# Designing a minibinder for an Imm33-like domain

How can a small helical protein cover a surface where aromatic and aliphatic side chains lie among acidic ones? It has to shield the oily groups from water without stranding the charges. That is the problem posed by this target, an Imm33-like domain-containing protein from Pseudomonadota.

Target sequence: MNINEIQANICLKFGSDLCEIDPNGKIGIALASLNLSPIYGVRVKPENGTEGWYIWAGERSDEHDFFQPVHAAHIIDLLPEAAPYLALEPGYKFIIDRDGYEDVWRDEEGGVLSNNKDLN

Starting minibinder, 89 residues: DEEEEEEREELLRELRKAKRTARRLFFDPPGDKEFREKVDRIKKKIRYYLREIKKAISSGSSSKKIRKALRILLRLIEELKELMKEKSQ

This is the structural model for those sequences.
């Protein structure tokens, strides 16, 4: 099953429209800790060349440089566990790990991260 | 049968509340590095019990078995709440 089919299945499973990611669009990813667990994802409204995704593993930090911009095409190599979820529409969040934990939901307010609005 | 269905509905409501609390606690970062390992161990246990309860519900396990696991989950959530409260400086 290719990644497009996997992403469509995840969107169907969790009641999301299919919002394909532009491979040349950017996502925010915390590169330093991707081997940790769990893996978190939040999608906000895409703006200014971003796809709206912010992804990290383990502990999130409020430090300015915690997230680095990465072209979305690279996520399959960097963090393949997250790739199935990347077509979820803005407002979705997920928490997954490598042991079968999966929690996916949509916030009413479009997936705003807690107090850290600066993912934009 | 009706009593069993009512108990299962109550369990589902409590589980949804517990899951919302866990989501909030998971997204709230710990402050101190030495504290981090203790928090991570509890969060891992919480994820384990959430997954096991989901499996038990899907497989039709009895309400008594699910209630036992839920009780453990709620204790872990309370323990995590207290730890995060101590980290608030």
């Amino acid at each position: 099953m290719n990644i497009n089919e996997i992403q469509a299945n995840i969107c169907l499973k969790f009641g999301s429209d299919l919002c394909e990611i532009d491979p040349n669009g950017k996502i925010g990813i915390a590169l330093a800790s991707l081997n940790l667990s769990p893996i978190y994802g939040v999608r906000v409204k895409p703006e200014n060349g971003t796809e709206g995704w912010y992804i990290w593993a383990g502990e999130r930090s409020d430090e300015h440089d915690f997230f680095q911009p990465v072209h979305a095409a690279h996520i399959i190599d960097l963090l393949p566990e997250a790739a199935p979820y990347l077509a979820l529409e803005p407002g979705y969040k997920f928490i997954i790990d490598r042991d079968g934990y999966e929690d996916v939901w949509r916030d009413e307010e479009g997936g705003v991260l807690s107090n850290n609005k600066d993912l934009n | 049968d009706e009593e069993e269905e009512e108990e299962r509905e109550e369990l589902l409501r409590e589980l949804r509340k517990a899951k919302r609390t866990a989501r909030r606690l998971f997204f709230d970062p710990p402050g101190d590095k030495e504290f981090r390992e203790k928090v991570d161990r509890i969060k891992k246990k919480i994820r384990y019990y959430l997954r096991e309860i989901k499996k038990a519900i899907s497989s039709g396990s009895s309400s008594k078995k699910i209630r036992k696991a839920l009780r453990i989950l709620l204790r872990l959530i309370e323990e995590l709440k207290e730890l995060m409260k101590e980290k608030s400086q």

All structures and outcomes here come from computer prediction rather than experiment. Each design is compared with the parent sequence, the best one up to that point, and changes always refer to the binder.

## 1. K19P+F26Y+R47K

Lys19 grazes target Asp103, Phe26 rests on target Tyr40 and Ile95, and Arg47 pairs with target Asp97. What does K19P+F26Y+R47K do?

Predicted affinity decreases sharply, and no reliable binding arrangement emerges. Proline may disrupt the first helix, but the three effects cannot be separated.

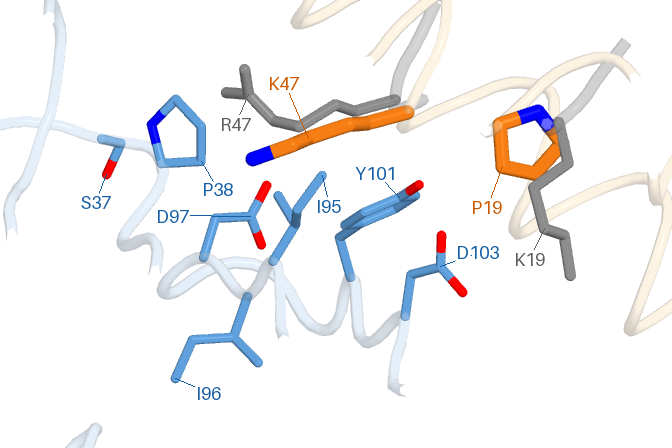
R47K and K19P overlaid on the parent's pose near target Asp97, Tyr101 and Asp103, with old side chains gray, new ones orange and target residues blue. These views use one predicted model apiece and draw its polar contacts as dashes; the text follows the consensus of the predictions, so the two can differ.

## 2. R47Q+L50E

In the second helix, Arg47 forms its salt bridge and, like Leu50, lies against target Tyr101. How does R47Q+L50E fare?

It is a poorer predicted binder. It docks differently, and neither new residue keeps a contact. Added negative charge probably suits this acidic neighborhood badly.

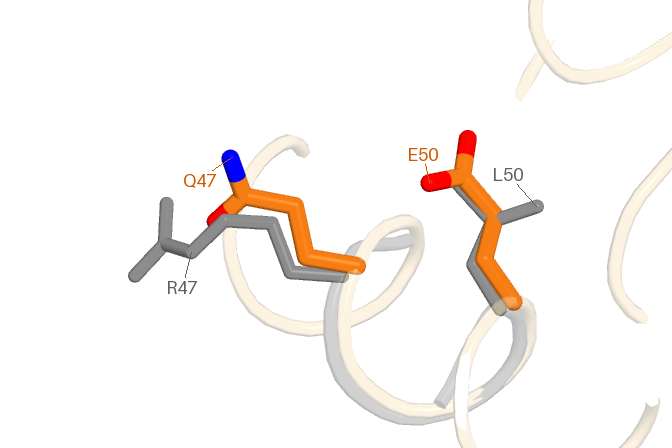
R47Q and L50E, with the parent overlaid on the new pose.

## 3. F26A+F27Q+K54V

Phe26 covers target Tyr40 and Ile95, Phe27 also reaches target Val42, Trp56 and Trp105, and Lys54 brushes target Glu102. What follows from F26A+F27Q+K54V?

The design is predicted to bind far more weakly and cannot be placed with confidence. Losing both rings likely removes much of the hydrophobic interface.

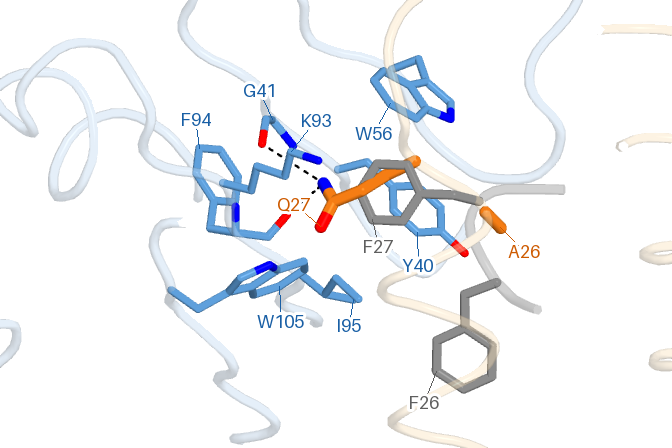
F27Q and F26A beside target Tyr40, Trp56, Ile95 and Trp105.

## 4. R23W+P30Y

Arg23 pairs with target Asp103 and leans on Trp105, while the binder's loop residue Pro30 meets target Glu59. Does R23W+P30Y matter?

Predicted affinity is about the same, and the parent sequence stays. The binder repositions, with Trp23 on target Pro38, Ile95 and Tyr101 and Tyr30 unengaged. New packing may offset the lost salt bridge.

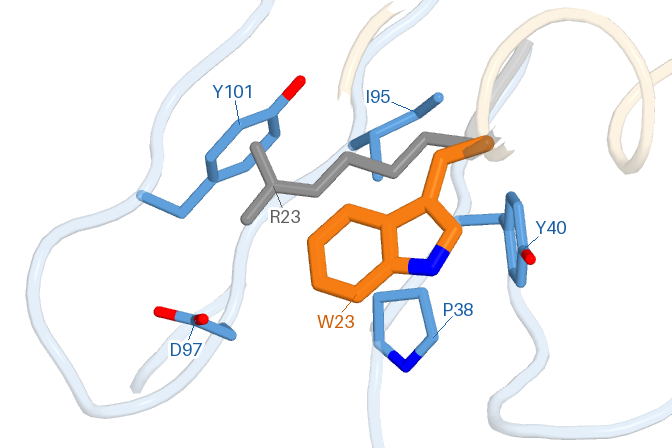
R23W near target Pro38, Ile95 and Tyr101, with the parent overlaid on the new pose.

## 5. P29N+R47A

Pro29 skims target Glu59 and Arg60, and Arg47 touches target Pro38, Asp97 and Tyr101. What happens with P29N+R47A?

Predicted affinity decreases greatly, leaving no dependable model of the complex. Alanine can supply neither arginine's reach nor its charge, a plausible cause, though the loop change may contribute.

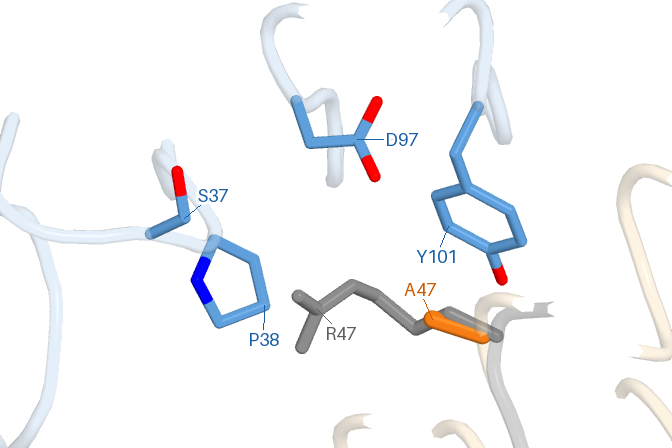
R47A beside target Pro38, Asp97 and Tyr101.

## 6. K19Y+P29Y

Lys19 only just reaches target Asp103, as Pro29 does target Glu59 and Arg60. What is the effect of K19Y+P29Y?

This design is predicted to bind more weakly. Tyr19 meets target Tyr101 and Tyr29 meets target Arg60, but in a different, presumably less favorable, orientation of the binder.

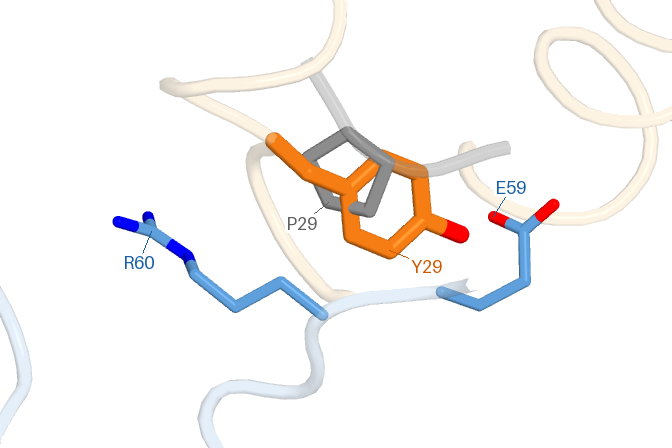
P29Y beside target Glu59 and Arg60.

## 7. K38E+I46V

Lys38 and Ile46, in the second helix, have no lasting target contact. What comes of K38E+I46V?

Predicted affinity increases, and this becomes the parent sequence. Neither new residue engages the target, so contacts do not explain the gain.

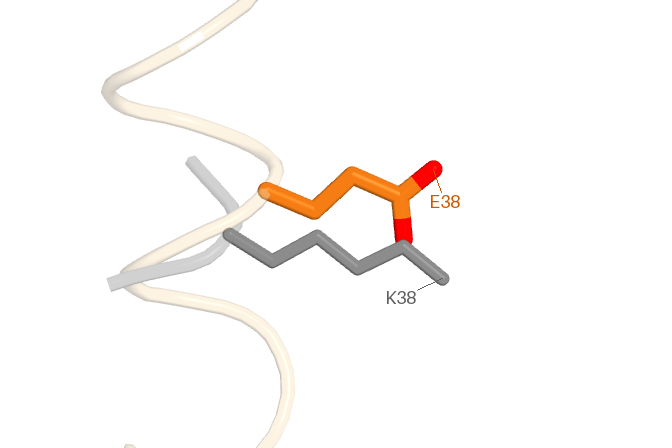
K38E, with no target residue near enough to show.

## 8. F26V+P30Q

Besides packing, Phe26 makes a backbone hydrogen bond to target Tyr40, and Pro30 sits against target Glu59. How does F26V+P30Q compare?

It is a much poorer predicted binder. In the altered pose, Val26 scarcely reaches target Tyr40 and Gln30 has no partner. Valine is probably too short to replace the ring.

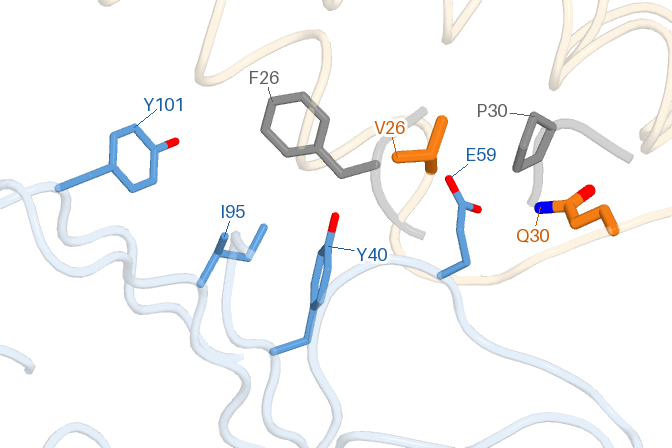
F26V and P30Q near target Tyr40, Glu59 and Ile95.

## 9. R51E+I57K

Arg51 now pairs with target Asp97 and hydrogen-bonds to the backbone of target Asp99, while Ile57 has no steady contact. What does R51E+I57K bring?

Predicted affinity decreases. The binder sits differently, with both new residues disengaged. The target's aspartates may repel Glu51.

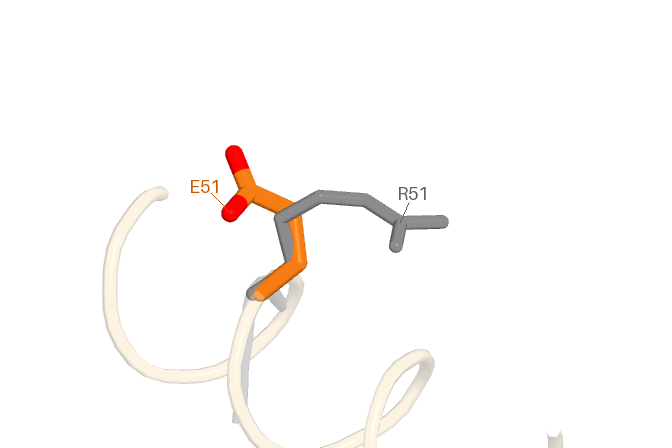
R51E, with the parent overlaid on the new pose.

## 10. K19R+D40T+S58K

Lys19 now lies against target Asp103, whereas the binder's Asp40 and Ser58 lack stable contacts. How does K19R+D40T+S58K turn out?

It is predicted to bind more tightly, and all three changes carry forward. Arg19 stays on target Asp103, and Thr40 grazes target Glu59, whose salt bridge passes from binder Arg36 to Lys43. Removing an acid near that glutamate may help, though no change is isolated.

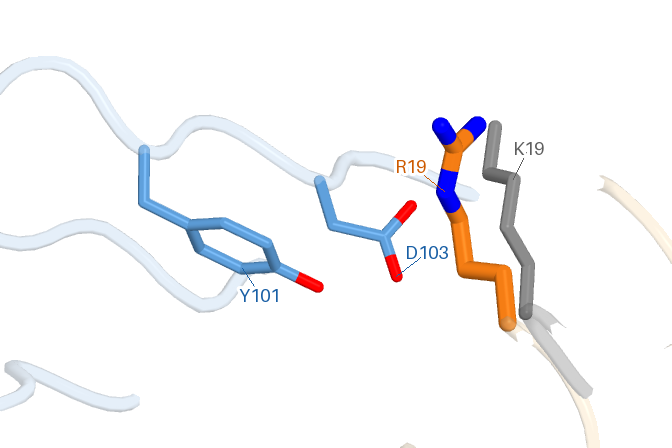
K19R beside target Tyr101 and Asp103.

## 11. F27W+K43Y

Phe27 sits among target Tyr40, Val42, Trp56, Lys93, Ile95 and Trp105, and Lys43 pairs with target Glu59. What results from F27W+K43Y?

The design is a poorer predicted binder. Trp27 keeps the same neighbors, but Tyr43 loses the salt bridge, the binder shifts, and Phe26 gives up its hydrogen bond. Either extra bulk or lost charge could be responsible.

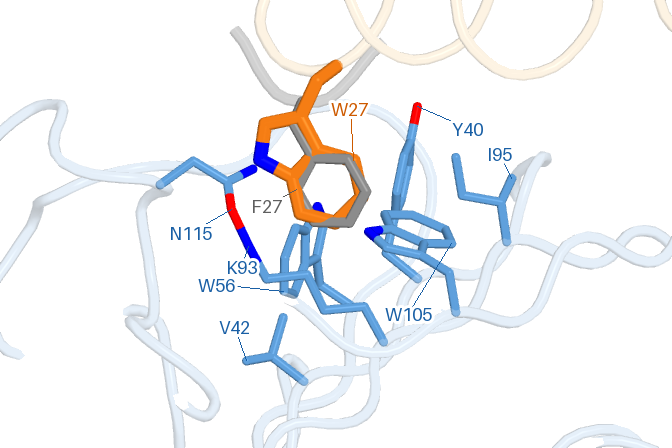
F27W among target Tyr40, Val42, Trp56, Ile95 and Trp105.

## 12. P29G+R47W

Pro29 now rests on target Arg60, and Arg47 still bridges to target Asp97. Where does P29G+R47W lead?

Predicted affinity decreases steeply. Trp47 retains the packing and hydrogen-bonds to target Asp97, but Phe26 loses its hydrogen bond and Phe27 leaves target Val42. A neutral ring may be a poor substitute for arginine, and glycine may loosen the loop.

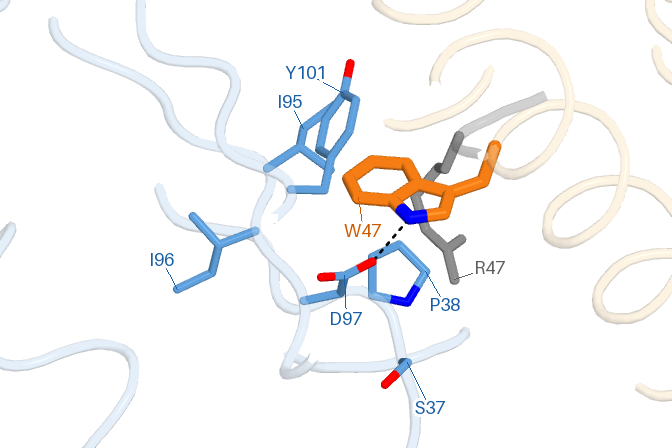
R47W beside target Pro38, Asp97 and Tyr101.

## 13. R16L+I57L

Neither Arg16 in the first helix nor Ile57 in the second touches the target consistently. What does R16L+I57L do?

It gives a better predicted binder, the new parent sequence. Leu16 lies against target Lys117, binder Leu12 and Lys58 reach target Leu119, and Leu57 stays out of contact. Leucine plausibly suits the lysine's hydrocarbon stem while avoiding repulsion between like charges.

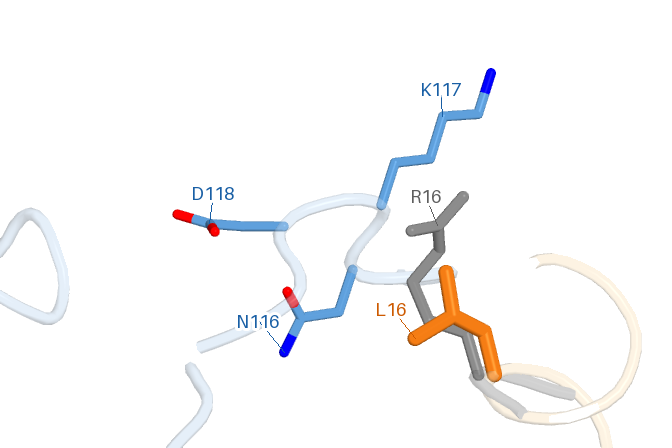
R16L beside target Asn116, Lys117 and Asp118.

## 14. F27M+R51K

Phe27 occupies the target's aromatic patch, and Arg51 bonds to the backbone of target Asp99. How does F27M+R51K fare?

Predicted affinity decreases. In a different pose, Met27 gains a backbone hydrogen bond to target Arg60 but misses target Val42, and Lys51 disengages. Similar hydrophobicity and charge apparently do not make up for shape.

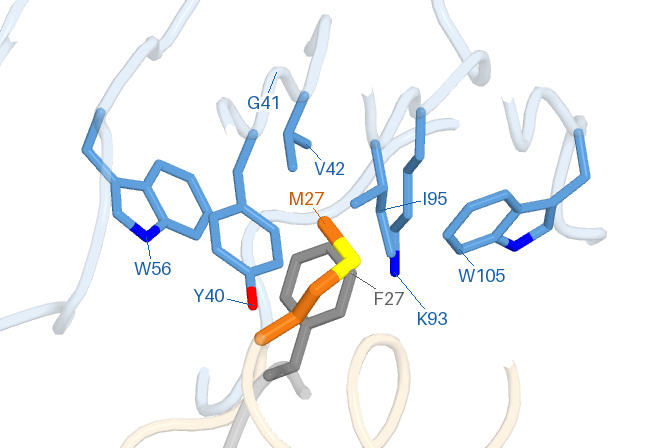
F27M among target Tyr40, Val42, Trp56 and Trp105.

## 15. D1S+F27M

Asp1 has no steady target contact, while Phe27 touches target Val42 and the surrounding rings. What about D1S+F27M?

It is predicted to bind much more weakly. The binder again reorients, with the same Met27 contacts and Ser1 unengaged. Methionine is the likelier cause, but contacts do not explain why this loss exceeds the previous one.

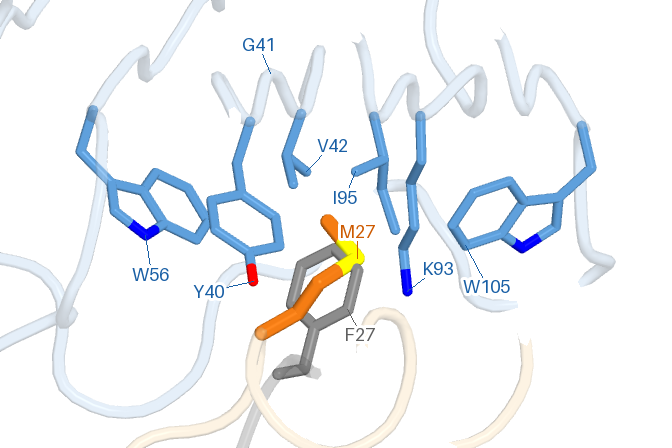
F27M near target Val42, Lys93 and Ile95.

## 16. L12K+F27M+R51K

Leu12 rests on target Leu119, Phe27 on the aromatic patch, and Arg51 on target Gly100 and Tyr101. What happens with L12K+F27M+R51K?

A large decrease in predicted affinity follows. Neither new lysine holds a contact, and as the binder shifts, Arg23 leaves target Asp103 and Trp105. Comparison with design 14 suggests that L12K adds a cost, probably by removing leucine packing.

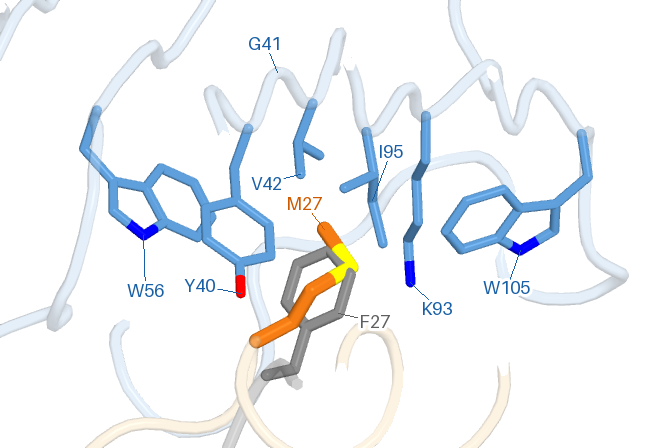
F27M beside target Tyr40, Trp56 and Trp105.

## 17. F26Y+V39E

Phe26 lies on target Tyr40 and Ile95, and Val39 brushes target Glu59. How does F26Y+V39E compare?

It is a far poorer predicted binder. Tyr26 keeps only its packing against target Tyr40, and Glu39 has no lasting contact. The hydroxyl may fit badly, or the new acid may repel target Glu59.

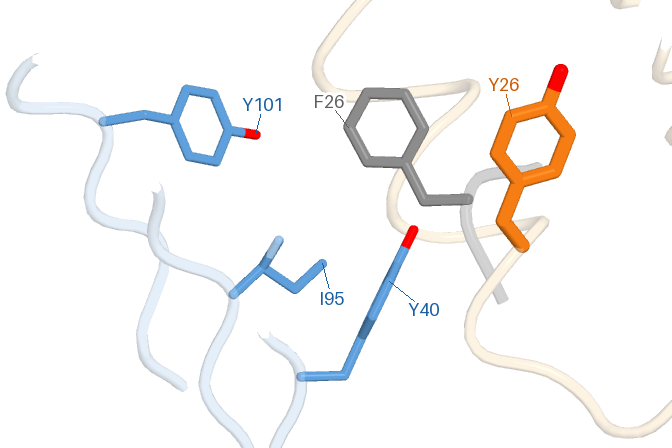
F26Y beside target Tyr40, Ile95 and Tyr101.

## What this target wants

Design 13 is the best overall, carrying R16L+K19R+K38E+D40T+I46V+I57L+S58K. It is predicted to bind far more tightly than the start, through a confidently modelled interface.

Final sequence: DEEEEEEREELLRELLKARRTARRLFFDPPGDKEFREEVTRIKKKVRYYLREIKKALKSGSSSKKIRKALRILLRLIEELKELMKEKSQ

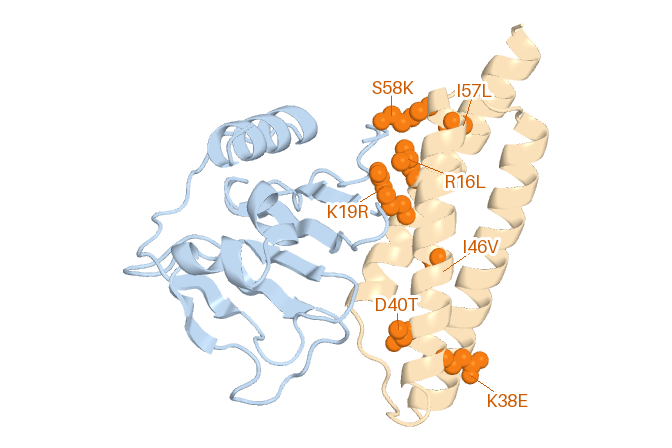
The final complex, with the target pale blue, the binder pale orange and the changed side chains as orange spheres.

The predictions favor phenylalanines at binder positions 26 and 27, covering the target's Tyr40, Val42, Trp56, Ile95 and Trp105. Around them, they favor basic side chains: Arg19 and Arg23 for target Asp103, Lys43 for target Glu59, Arg47 for target Asp97, and Arg51 for the backbone of target Asp99. Of these, Arg23 appears replaceable, though with a different pose. Leucines at 12, 16 and 50 extend the packing to target Leu119, Lys117 and Tyr101, respectively.

The predictions disfavor replacing either phenylalanine, Arg47 or Arg51, even with similar residues, as well as putting lysine at 12 or acids opposite the target's acidic loops. Because every design combines changes, these preferences for individual positions remain inferences.